The target is a Rap1a immunity protein domain-containing protein from Methylobacteriaceae, or possibly one domain of it: MMKPTAALLFLGLAVPAQAQVTKIVGIGASPCSRFNQDIGEAPAKERDYLAWAQGFMSGALIRAPEGVDGGLDLTPSSMPLNAQADFLRSFCTKRPDLDFMDAVHALYRHLRTLQTL

The starting design is a helical minibinder of 73 residues: SIDVPEYERLVKRLKRVFYEQGNKQAALAALQGFFSLDPEAMARLQEIAEASGGDVDKFIADSIQFIKDEIAQ

Computed backbone of the complex, before any changes:
Amino acid sequence: MMKPTAALLFLGLAVPAQAQVTKIVGIGASPCSRFNQDIGEAPAKERDYLAWAQGFMSGALIRAPEGVDGGLDLTPSSMPLNAQADFLRSFCTKRPDLDFMDAVHALYRHLRTLQTL
Amino acid sequence: SIDVPEYERLVKRLKRVFYEQGNKQAALAALQGFFSLDPEAMARLQEIAEASGGDVDKFIADSIQFIKDEIAQ
């Protein structure tokens, strides 16, 4: 620390606290680049990501204040699960630098827009 | 303070997804989504996760029990 070895100072701040939060977030904390790679290598993994997306939006919906997203349909006929998968793939293709969770937030906002009166 | 109806809906959803459907990724996601804007509650979940030693099933089960205990207060 007091040595002129500057690398030690940078090592002390190189590990953000986010590593522990990432561990409990599961598959949804993956970067879009990892999502893209995973589904390219094993397309069946998309089901796990989509299940995570639905779970995340369901949890957020339960918490939403009354009247903000009241009664939001997370699987409307205009946006069935395969269309939601297309949405998430499109988002992550355009922004591989963002997280899969960011794609899910965008999907949630899109679903809200479709149902807004 | 907690909103009991919200916590009851969350517990019901978690039991369905985790215990009935065996979908641990969906259960993790629901916990994250529900608490996504509540840093105090997320800190409590982080403590439970650390105590679980990386065991996802234990984390989810303990998180469900924590929420049930909060409802009982």

The site is largely helical. At its centre, the target's aromatic W52 and F56 lie beside G55 and G59, facing binder helix 2. Target I24 and I27 form one flank, and target S58, I62 and R63 form the other. All structures and effects described here come from a structure prediction model, and none was measured.

Step 1. Binder E6, in helix 1, rests against target R63 and forms a salt bridge with it. What happens when E6K reverses its charge?

Prediction: The modelled interaction gets much stronger, and E6K is carried forward. The binder shifts, and K6 lies against target I62 and R63, hydrogen bonding to the backbone of R63 and A64. Binder Q25 also gains contact with target W52, and binder L28 with target I24 and G26. Lysine probably suits the free carbonyls at the end of this target helix, outweighing the lost salt bridge.

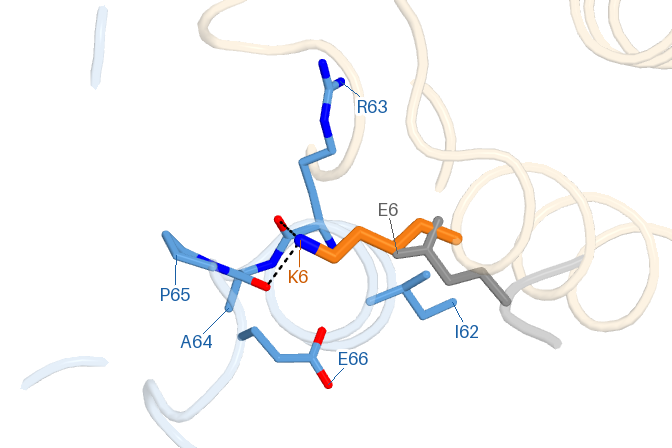
E6K is shown near target I62, R63 and A64, with the old side chain gray, the new one orange and target residues blue. Dashes in these pictures mark polar contacts in a single prediction; the text follows the consensus of the predictions, so the two can differ.

Step 2. In binder helix 2, A30 only grazes target G55, F56 and G59. How does the long, charged side chain of A30R fare?

Prediction: Computed binding goes down sharply. The binder takes a different pose, with R30 against target A51 and hydrogen bonded to target Q54. The likely cause is too little room for arginine where the helices meet.

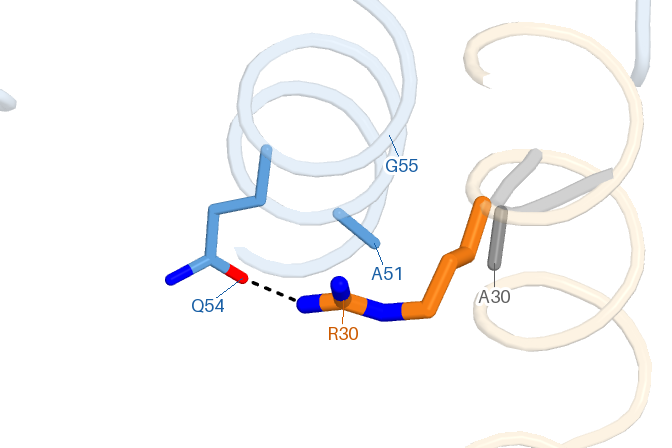
A30R is shown with target A51, Q54 and G55, the earlier binder overlaid on the new pose.

Step 3. Binder D55 sits in a loop, in slight contact with target I24. What does the hydrophobic mutation D55I do?

Prediction: It is predicted to be strongly deleterious. I55 finds no lasting contact, and the binder shifts, losing the packing of its L28 and A49 on target I24. Aspartate may support a loop shape that branched isoleucine disfavors.

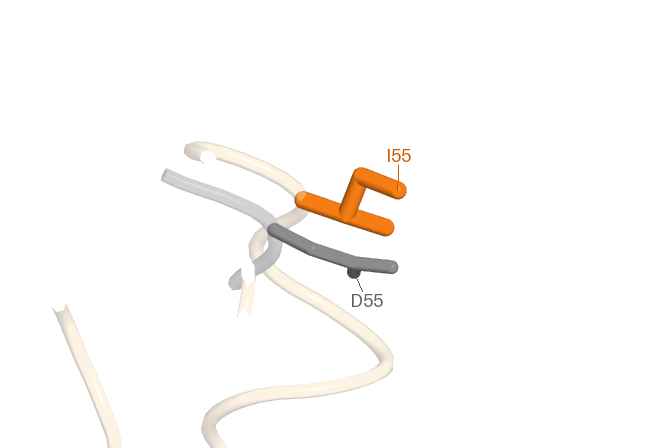
D55I is shown with no target residue near enough to draw.

Step 4. From binder helix 4, F59 presses on target I24. What follows when F59L swaps the ring for a smaller hydrophobic group?

Prediction: The predicted effect is strongly negative. L59 still meets target I24, now joined by binder Q32 and L45. However, the pose shifts, binder K6 loses its hydrogen bond to the target R63 backbone, and binder Q25 leaves target W52. The extra packing seems to come at the expense of better contacts elsewhere.

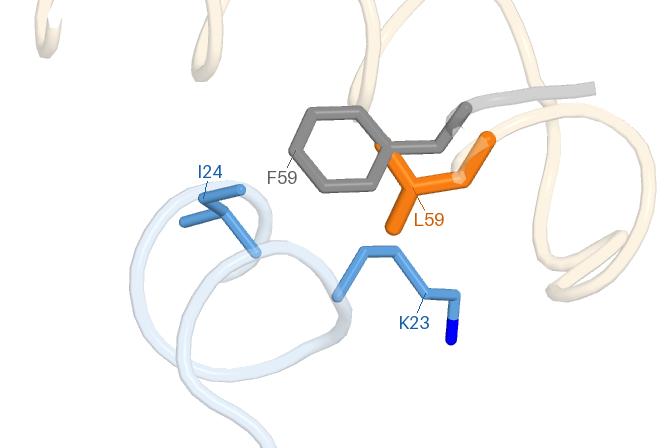
F59L is shown beside target K23 and I24.

Step 5. Binder A49, in helix 3, also sits against target I24. How does adding a hydroxyl through A49S affect the design?

Prediction: The modelled interaction gets much weaker. S49 has no stable target contact, and binder K6, Q25 and L28 lose their packing on target I62, W52 and I24, respectively. A polar group is probably a poor partner for isoleucine.

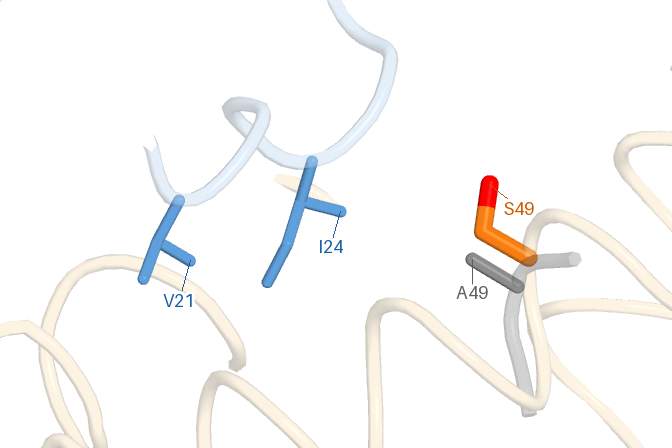
A49S appears with target V21 and I24.

Step 6. Return to binder F59 and its contact with target I24. What if F59R puts a positive charge there?

Prediction: Computed binding goes down. R59 only brushes target V25, and in the shifted pose binder Q25 loses both its hydrogen bond to the target I27 backbone and its contact with target W52. Binder L28 also leaves target I24. A long, charged side chain may fit this hydrophobic flank poorly.

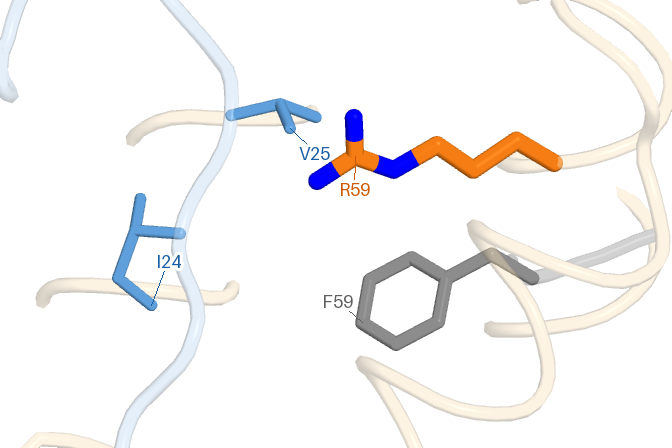
F59R appears with target I24 and V25.

Step 7. Binder F34, in helix 2, covers target G59, I62 and R63, and its backbone hydrogen bonds to that arginine. What is the effect of F34L?

Prediction: This mutation is predicted to impair binding severely. The binder docks differently, with L34 on target G55 and S58. A flat ring probably covers the shallow surface at target G59 better than leucine can.

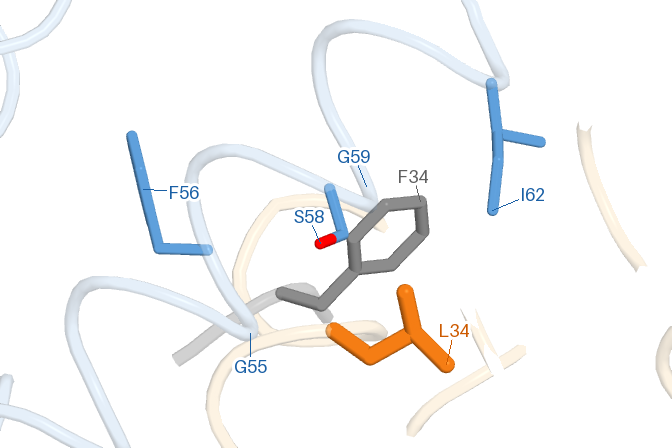
F34L is shown with target G55, S58, G59 and I62, the earlier binder overlaid on the new pose.

Step 8. A43, in binder helix 3, has no consistent contact with the target. What comes of enlarging it with A43Y?

Prediction: The predicted effect is large and negative. Y43 makes no lasting contact either, and binder L28 loses its packing on target G26. These contacts do not explain so large a change.

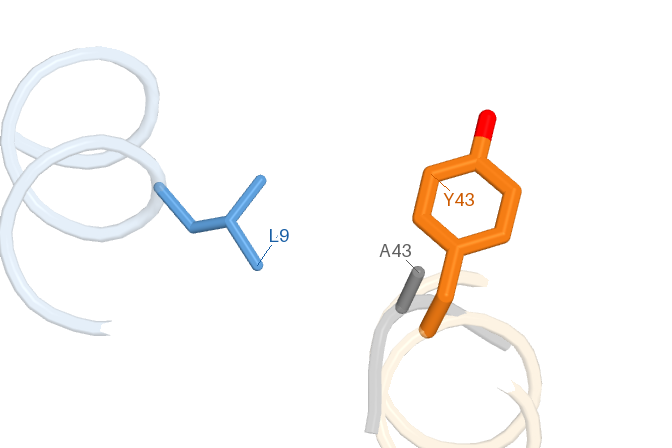
A43Y is drawn with target L9.

Step 9. Binder A26, in helix 2, lightly touches target A51 and G55. How does the longer, polar side chain of A26Q play out?

Prediction: Computed binding falls steeply. Q26 lies against target R47 and A51 in a different pose. As at binder position 30, a small residue may be needed for the helices to sit close.

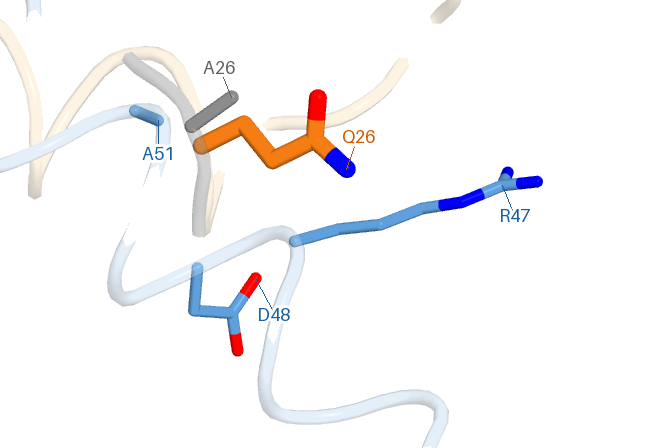
A26Q is shown with target R47, D48 and A51, the earlier binder overlaid on the new pose.

Step 10. The methyl group of binder A49 meets target I24. What happens when A49G removes it?

Prediction: The mutation is predicted to be highly deleterious. G49 scarcely reaches target I24, while binder Q25 and L28 lose contact with target W52 and G26, respectively. Together with A49S, this suggests that alanine supplies both a small nonpolar contact and support for the helix.

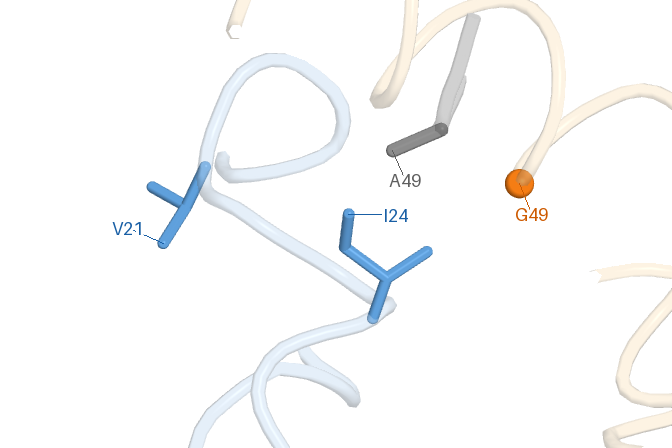
A49G is drawn with target V21 and I24.

Step 11. Binder G33, in helix 2, skims target F56, G59 and A60. What does an aromatic ring do here, in G33Y?

Prediction: The modelled interaction becomes far weaker. Y33 contacts all three and hydrogen bonds to target R63, which binder S36 and L37 now reach too. But the pose shifts: binder Q32 leaves target F56, and binder F34 loses target G59 and its backbone hydrogen bond to target R63. Tyrosine appears to win its contacts by displacing its neighbours.

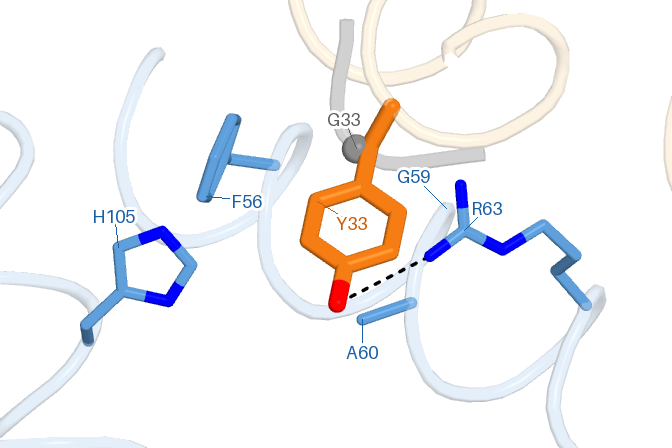
G33Y is shown among target F56, G59, A60 and R63.

Step 12. Back in the binder loop, D55 just reaches target I24. How does valine fare there, in D55V?

Prediction: Computed binding drops a long way. V55 has no stable target contact, and the binder adopts another pose. Both branched hydrophobic replacements fare badly, which is consistent with a structural role for aspartate.

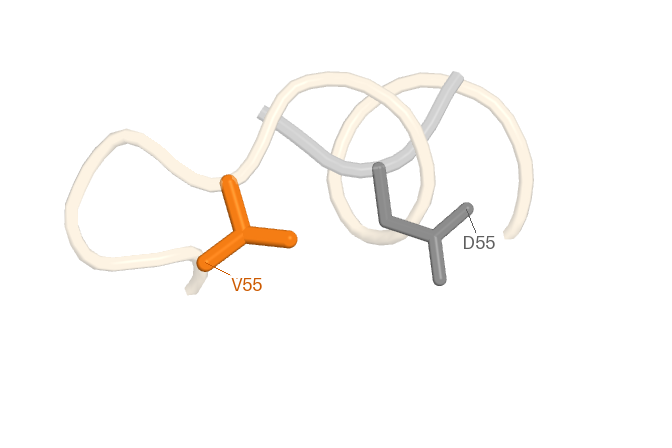
D55V is shown with the earlier binder overlaid on the new pose and no target residue near enough to draw.

Step 13. F35, in binder helix 2, makes only glancing contact with target R63. What results from the more flexible side chain of F35M?

Prediction: It is predicted to impair binding greatly. The binder cannot be placed on the target with confidence, so there are no reliable contacts to interpret. The ring might help hold the binder's own fold.

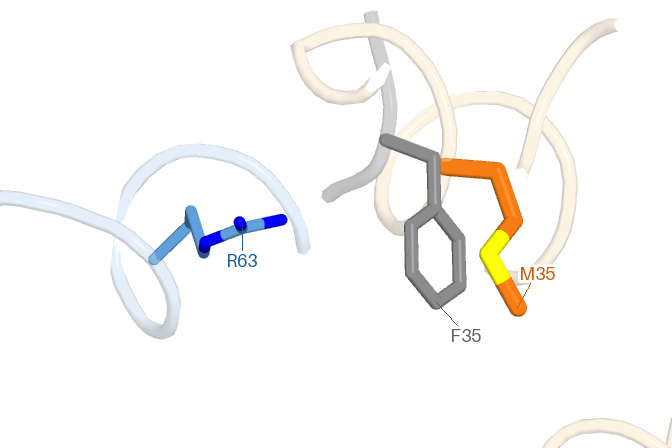
F35M is shown near target R63, the variant overlaid on the earlier design's pose.

Step 14. Binder L37 lies in a loop and has no regular partner on the target. What does making it small and polar with L37S do?

Prediction: The predicted effect is very negative, and no reliable pose emerges. Target contacts offer no explanation, though leucine may contribute to packing within the binder.

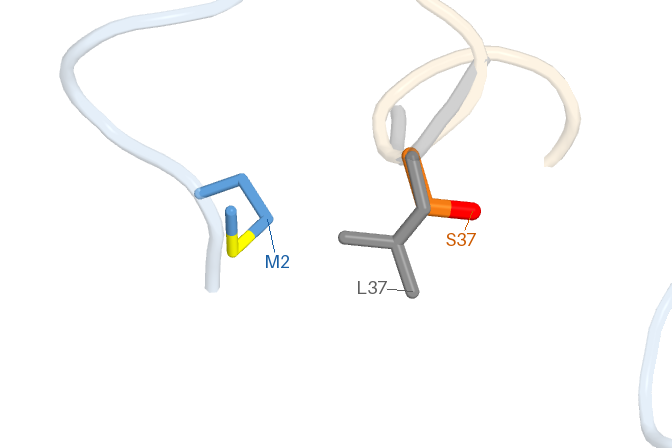
L37S is shown near target M2, the variant overlaid on the earlier design's pose.

Step 15. Binder A29, in helix 2, nestles against target W52, G55 and F56. What happens when A29G takes away its methyl group?

Prediction: The mutation is predicted to improve binding, and it joins E6K in the best design so far. G29 touches those three residues only lightly, while neighbouring binder A30 now settles on target G55. Losing the methyl may let the helices approach more closely, offsetting glycine's usual cost to helix stability.

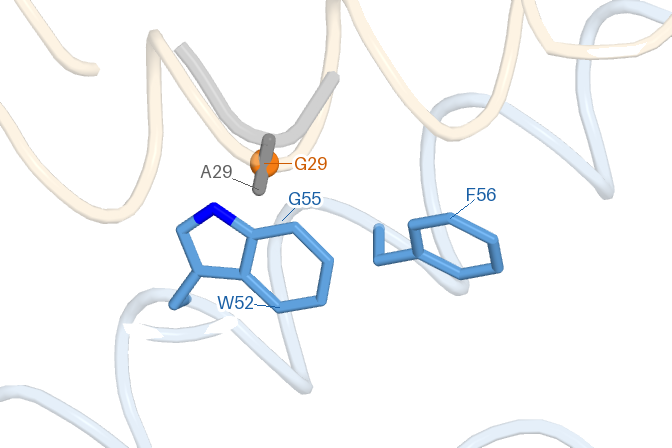
A29G is shown facing target W52, G55 and F56.

Step 16. With G29 in place, binder F34 still covers target G59, I62 and R63. How does F34L behave in this background?

Prediction: The modelled interaction gets much weaker. This time L34 keeps the same partners and the backbone hydrogen bond. Binder Y7 and A26 gain contact with target I62 and A51, respectively, but binder K6 stops packing on target R63 and binder R13 on target I62. The result in both backgrounds suggests that the ring's shape matters beyond which residues it touches.

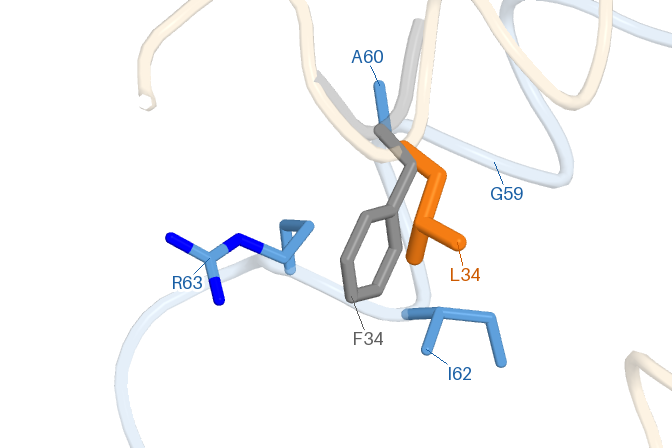
F34L is drawn with target G59, A60, I62 and R63.

Step 17. Binder F59 still leans on target I24. What does the small, partly polar side chain of F59T do?

Prediction: It is predicted to be roughly neutral, and F59 is retained. T59 makes faint contact with target T22 and I24, and other contacts hold. The ring thus seems dispensable, at least alongside G29. Leucine and arginine may have suffered because they shifted the pose, but they were tried before A29G, so the comparison is uncertain.

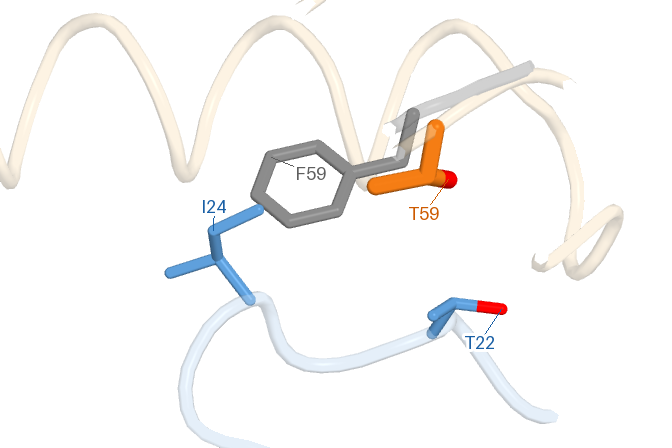
F59T appears beside target T22 and I24.

Step 18. Binder R13, in helix 1, hydrogen bonds to target S58 and lies along target I62. What changes with R13H?

Prediction: Computed binding stays about the same, and R13 is kept. H13 packs against both target residues without the hydrogen bond, and binder F34 loses its backbone bond to target R63. Packing may be enough at this position.

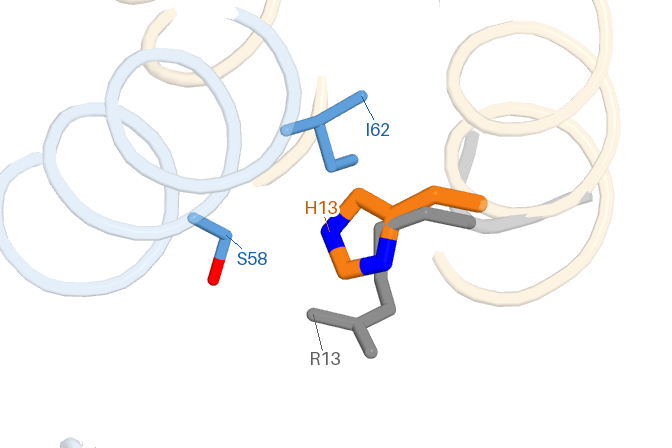
R13H appears beside target S58 and I62.

The best design overall carries E6K and A29G: SIDVPKYERLVKRLKRVFYEQGNKQAALGALQGFFSLDPEAMARLQEIAEASGGDVDKFIADSIQFIKDEIAQ

It is predicted to bind far better than the starting design, and its interface is modelled with confidence.

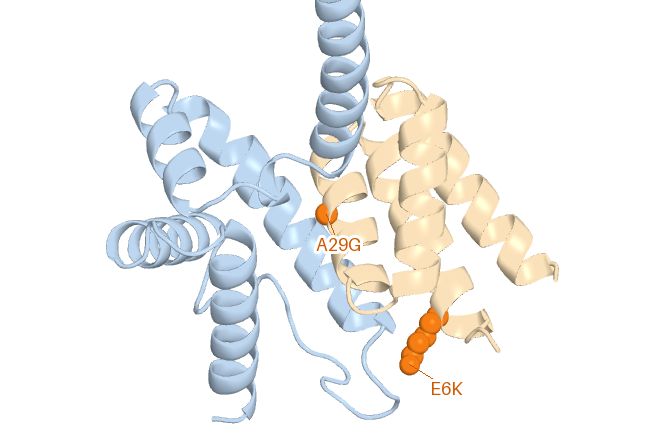
The whole final complex shows the target in pale blue and the binder in pale orange, with orange spheres marking E6K and A29G.

For this target, the predictions favor a binder helix lying close against target W52, G55, F56 and G59. That helix does best with small residues at binder A26, G29, A30 and G33, and with aromatic F34 over target G59, I62 and R63. Binder Q25, L28 and Q32 extend the interface, with Q25 hydrogen bonding to the target I27 backbone, although none of the three was varied.

On the flank around target R63, the predictions favor lysine at binder position 6, where it reaches the target backbone while binder D38 supplies a salt bridge. Binder position 13 accepts arginine or histidine. Against target I24, they favor alanine at binder position 49 and allow phenylalanine or, alongside G29, threonine at 59.

The predictions argue against bulky side chains at binder positions 26, 30 and 33, leucine at 34, and leucine or arginine at 59. They also favor keeping binder F35, L37, A43 and D55, where every replacement tried carries a large predicted cost even though these residues touch the target little or not at all.